Minibinder substitutions against an MPN domain-containing protein

The target, an MPN domain-containing protein from Companilactobacillus ginsenosidimutans (possibly a single domain of it): MGNAQACKLLAAVELGARKIERESMPKEQISLSQLGKHLIKKIGNSPQEKLVAVYLDNGFHIIKESTIFIGTVDSATVHPRDVLREGLRLSAPQVIICHNHPGGSLSASPEDERFSERLKKCCELVGINLVDHIIVTPHDFLSFKAQDLI

The starting minibinder, 76 residues long: QLPPLSPHLQRIFREAMPIAAELQARFAREGADPSPEGRRRRRQAILSRMLDVMYPRVPPEDAFEFLLEFAARALQ

The site is largely helical. Target Leu84, Leu88, Cys122, Leu125 and Val126 form a nonpolar patch, with basic Arg81, Arg85, Arg89 and Arg118 nearby and loop backbone available at Ser91, Ala92 and Gly127. The starting binder meets it with helices 2 and 3 and the loop between them.

All structures and effects on binding here are computed, not measured, and may be mistaken. Each variant is compared with the baseline, the best design up to that point, and its substitutions are kept only where stated.

1. Y55D, in binder helix 2, scores far below the baseline. Tyr55 rests against target Arg85, whereas aspartate only grazes target Arg81, and the binder shifts. A negative charge might seem suited to these arginines, but the short side chain probably cannot replace the ring's packing.

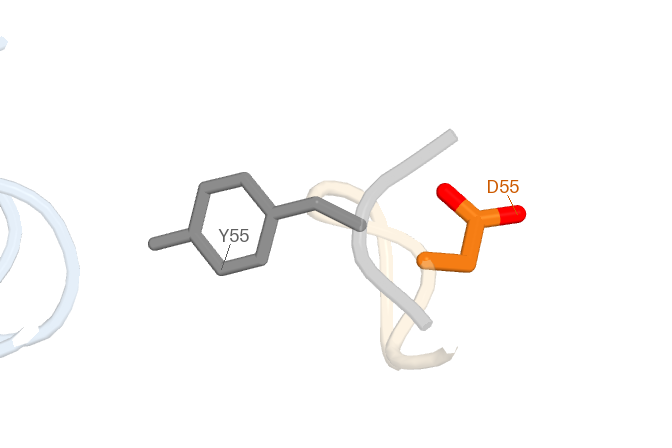
Y55D, with the old binder laid onto the new pose, the old side chain gray and the new one orange; target residues, blue in close-ups, are too distant to appear here. In every panel, a dashed line is a polar contact in that particular model; the text goes by what most predictions agree on, which may be fewer bonds.

2. D52K, in helix 2, is expected to hurt greatly. Asp52 forms salt bridges with target Arg85 and Arg89, and with lysine there the binder cannot be placed reliably. The reversal likely turns attraction into repulsion.

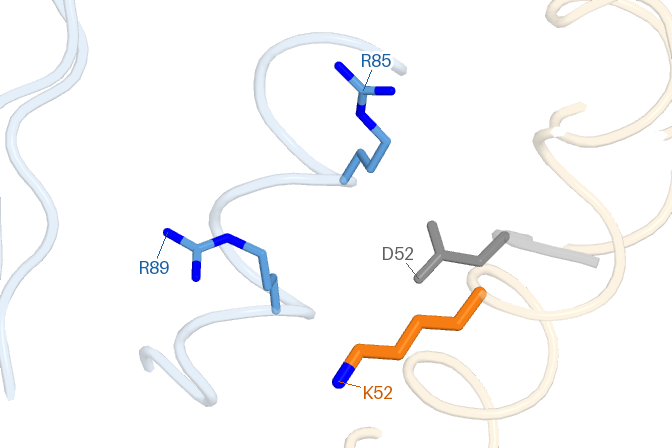
D52K beside target Arg85 and Arg89.

3. With R29Q/E37R, predicted binding is weaker. Position 29 in helix 1 has no lasting target contact in either form, while in helix 2 Glu37 hydrogen bonds to target Asn58 and Arg37 finds no steady partner. That lost bond is a plausible cause, though the substitutions are not tested apart.

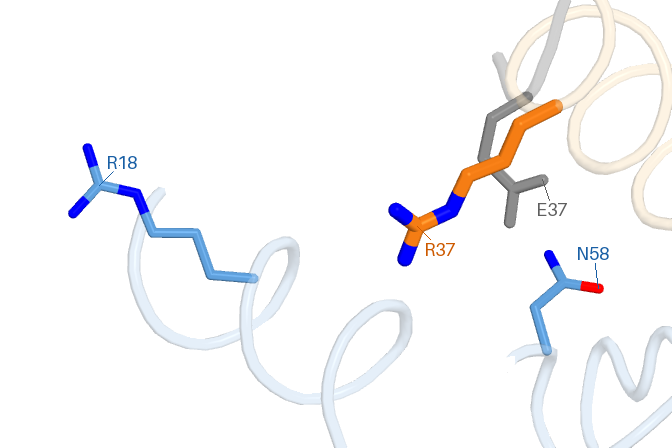
E37R with target Arg18 and Asn58.

4. R40Q, in helix 2, is far inferior by the score. Arg40 hydrogen bonds to the backbone of target Ser91 and lies against Pro93. Glutamine bonds to the backbone of target Gly127 instead. Binder Glu37 also loses its bond to target Asn58, and binder Gln44 its bond to target Val126, suggesting that the long arginine supports a wider polar network.

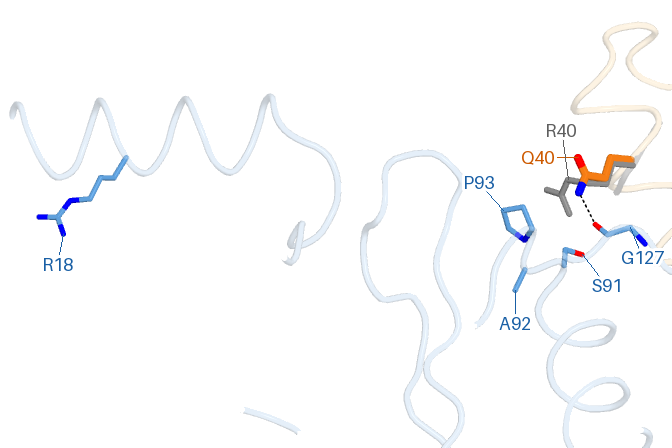
R40Q near target Ser91, Ala92, Pro93 and Gly127.

5. L68A, in helix 3, scores below the baseline. Leucine covers target Cys122 and Leu125, but alanine reaches only Leu125. The binder moves, and its Phe64 leaves target Pro80, Arg81 and Leu84. Despite new contacts around the binder's loop, nonpolar bulk at 68 seems important for seating the helix.

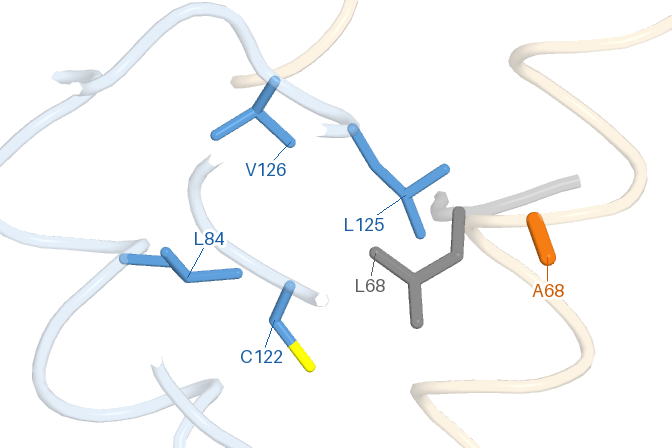
L68A among target Leu84, Cys122, Leu125 and Val126.

6. Y55F is expected to hurt. Removing the hydroxyl leaves a ring that only brushes target Arg85, where tyrosine packs against it. No hydrogen bond from that hydroxyl is seen, so looser packing is the likelier explanation.

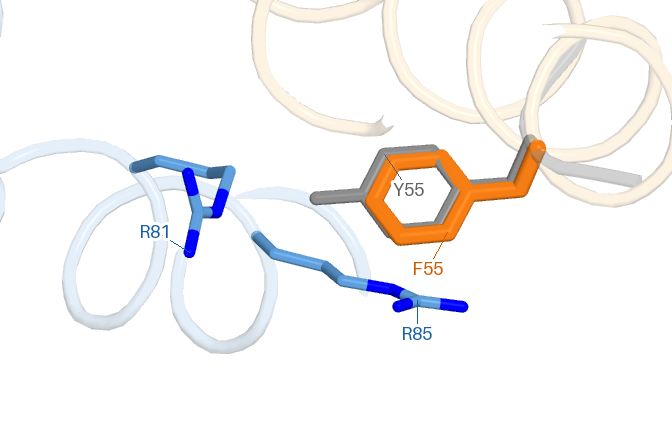
Y55F by target Arg81 and Arg85, with the old binder laid onto the new pose.

7. Predicted binding is much weaker with R40D. Aspartate touches target Gly127 and gives up arginine's hold on Ser91 and Pro93. As with glutamine, the bonds from binder Glu37 to target Asn58 and from binder Gln44 to target Val126 disappear. Both the neutral and the acidic replacement appear to lack the reach this position needs.

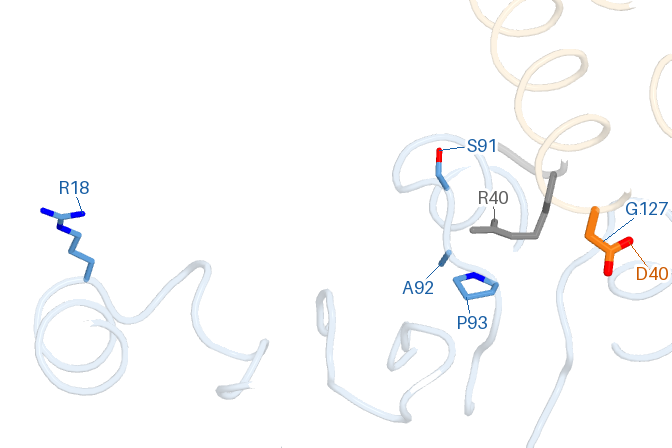
R40D near target Ser91, Ala92, Pro93 and Gly127.

8. R41D, in helix 2, is inferior by the score. Arg41 only skims target Ser91, while aspartate gains a salt bridge to target Arg22. However, binder Arg40 now sits near that same positive charge, and binder Glu37 and Gln44 again lose their bonds to target Asn58 and Val126. These costs may outweigh the new bridge.

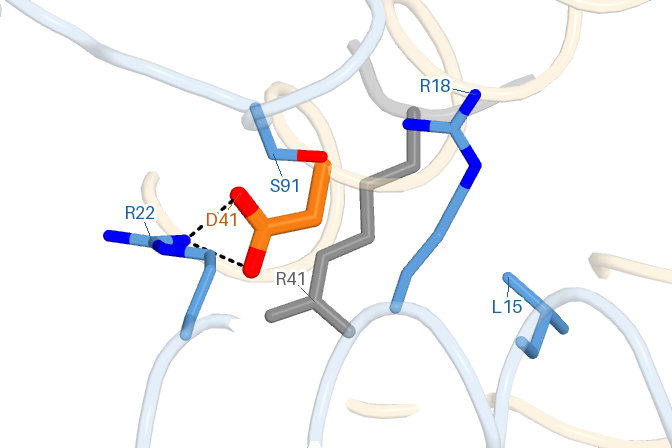
R41D with target Leu15, Arg18, Arg22 and Ser91.

9. R11E/Y55I scores above the baseline and replaces it. Position 11 in helix 1 has no stable target contact before or after. Ile55 packs against target Arg81 as well as tyrosine's partner Arg85, plausibly using their hydrocarbon stems. The binder shifts: its Glu65 gains a salt bridge to target Arg118 and its Leu68 reaches target Val126, while its Leu51 and Phe64 lose some packing. Neither substitution can be credited alone.

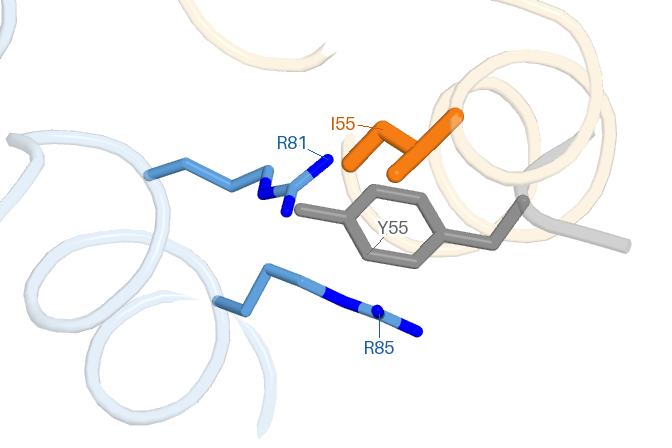
Y55I beside target Arg81 and Arg85.

10. F64D, in helix 3, is expected to hurt severely. Phe64 lies against target Arg81 and Leu84, and the aspartate variant has no dependable docking arrangement. Losing the ring and putting a charge beside leucine probably both contribute.

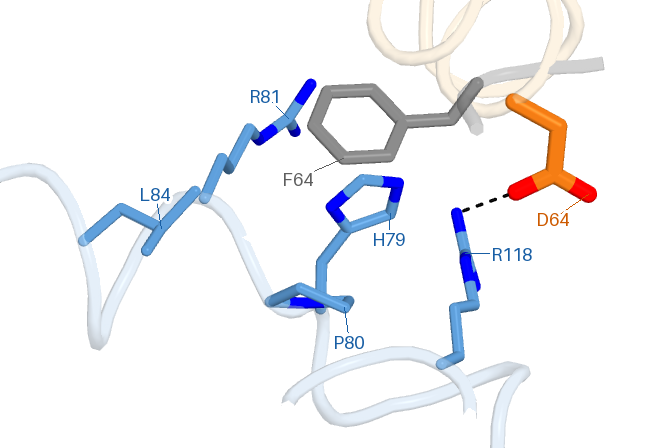
F64D among target His79, Pro80, Arg81, Leu84 and Arg118.

11. E22R, in helix 1, scores far below the baseline. Neither side chain holds a contact with the target, yet the binder moves, its Glu65 losing target Arg118 and Cys122 and its Leu68 losing target Val126. Local contacts do not explain this, though added positive charge may be unfavorable near so basic a site.

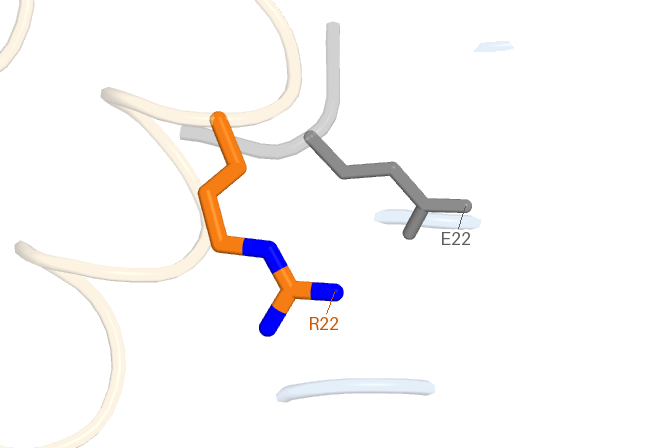
E22R, with the old binder laid onto the new pose and no target residue close enough to draw.

12. A63D, in helix 3, gives stronger predicted binding and joins the baseline. Neither alanine nor aspartate engages the target steadily, so contacts offer no explanation. An acid near the start of a helix can stabilize it, and could also complement the site's positive charge.

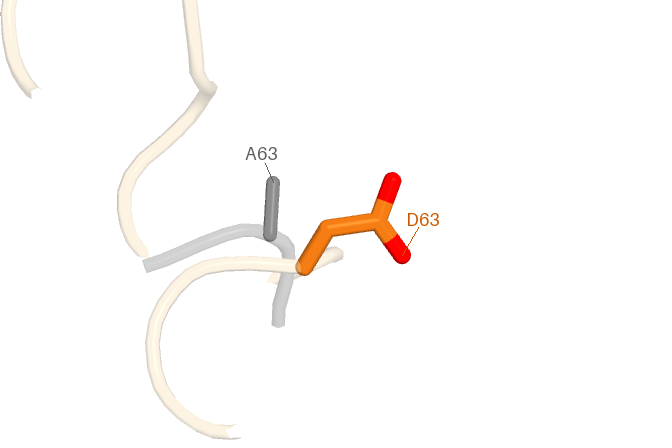
A63D, with no target residue near enough to show.

13. P60I, in the binder's loop, scores about level with the baseline, so proline stays. Pro60 touches target His79 and Arg81. Isoleucine keeps only His79, which binder Phe64 now also meets, and the changes may roughly cancel.

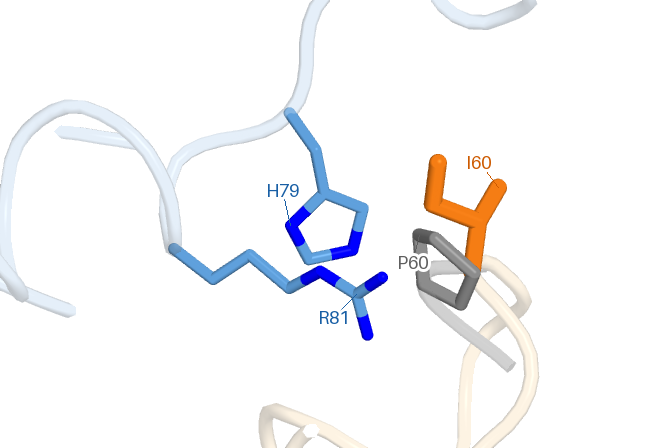
P60I next to target His79 and Arg81.

14. L47E, in helix 2, is greatly inferior by the score. Leu47 sits against target Val126, and with glutamate no trustworthy placement emerges. Burying a charge against the nonpolar patch is the likely penalty.

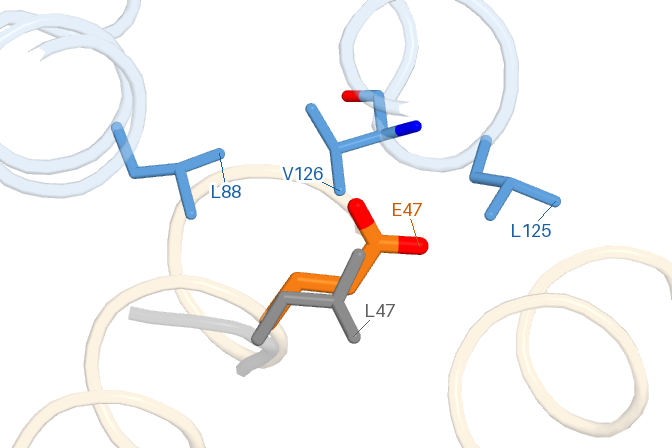
L47E by target Leu88, Leu125 and Val126, with the variant laid onto the earlier design's pose.

15. I55L leaves predicted binding about the same, and isoleucine is retained. Leucine keeps the packing against target Arg85 but drops both the packing and the backbone hydrogen bond with target Arg81. Across the residues tried at 55, good contact with Arg85 seems to matter more.

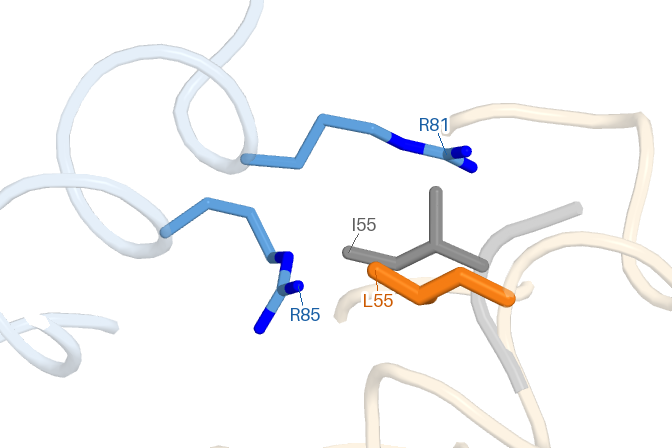
I55L beside target Arg81 and Arg85.

16. R41L is superior by the score and is carried forward. Like arginine, leucine only grazes target Ser91, and it adds a light touch on target Arg22. Elsewhere, binder Leu47 gains target Leu88, and binder Pro60 and Glu61 engage target Arg81 and Pro80, while some packing with target His79 and Leu84 is lost. Leucine may remove repulsion near target Arg22 without disturbing the neighboring hydrogen bonds as aspartate does.

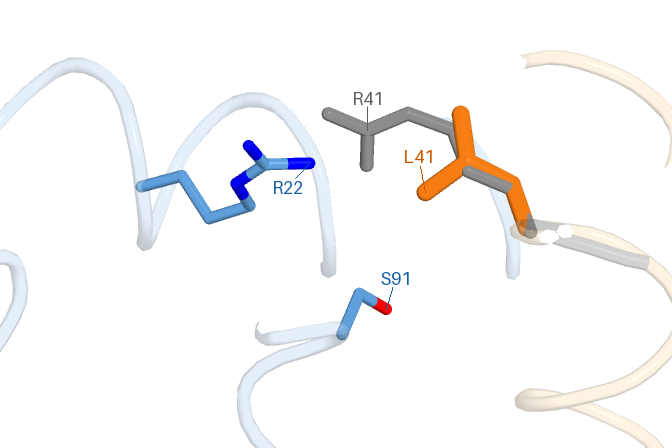
R41L near target Arg22 and Ser91, with the old binder laid onto the new pose.

17. E22R/F27A, both in helix 1, is expected to hurt. Binder Glu22 brushes target Cys7 and binder Phe27 rests on target Ala11 and Leu15; neither replacement keeps a steady contact. Binder Leu47 also loses target Leu88. The missing ring may matter, but E22R alone scores poorly on an earlier baseline, so the effect of F27A is uncertain.

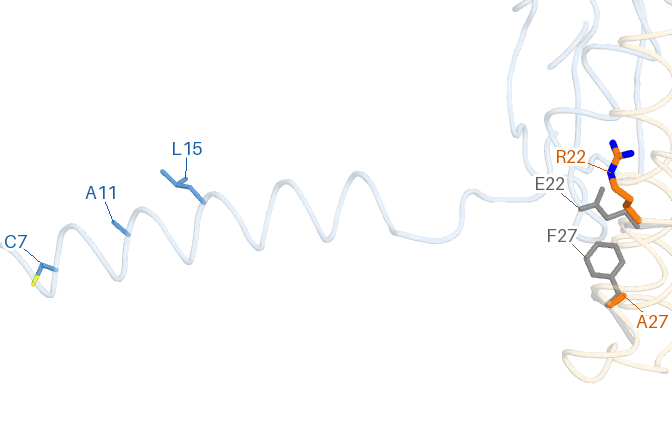
E22R/F27A with target Cys7, Ala11 and Leu15.

18. L51V/P60D scores about even with the baseline and is not adopted. In helix 2, Leu51 lightly touches target Leu84, Arg85 and Leu88, while valine settles against Leu88. Binder residue 60 bonds to target Arg81 through its own backbone in either form, which may explain the tolerance. Packing on Arg81 is gained by binder Glu61 and lost by binder Ile55.

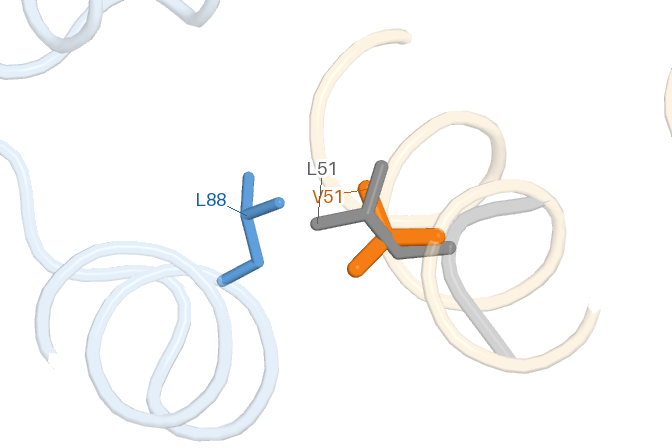
L51V beside target Leu88, with the old binder laid onto the new pose.

The best design carries R11E/R41L/Y55I/A63D. It scores far above the start, and its interface is predicted with confidence.

Its sequence: QLPPLSPHLQEIFREAMPIAAELQARFAREGADPSPEGRRLRRQAILSRMLDVMIPRVPPEDDFEFLLEFAARALQ

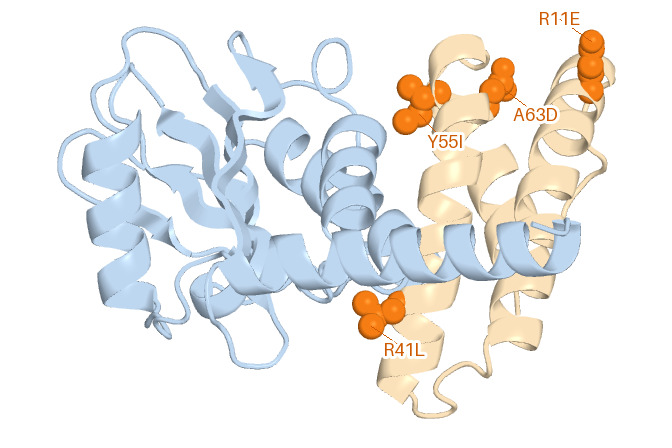
The final complex, with the target pale blue, the binder pale orange and the side chains of R11E/R41L/Y55I/A63D as orange spheres.

The predictions favor a binder with substantial nonpolar side chains at the center of the site: Leu47 against target Leu88 and Val126, Leu68 against target Cys122, Leu125 and Val126, and Phe64 along target Arg81. Binder position 55 favors a side chain that packs on target Arg85, with isoleucine and leucine about equal. Positions 51 and 60 tolerate the changes tried.

Around that center, the favored polar contacts are binder Asp52 with target Arg85, binder Arg40 with the backbone of target Ser91, and probably binder Glu37 with target Asn58. In the final model, binder Gln44 also bonds to target backbone, and binder Glu61, Asp62 and Glu65 pair with target Arg81 or Arg118, though no variant tests these positions. Less positive charge generally seems to suit this target, as with leucine at binder position 41 and aspartate at 63, but placement matters. On the binder, the predictions argue against replacing Arg40, trimming Leu68 to alanine, putting basic residues at 22 or 52, and putting acids at 41, 47, 55 or 64.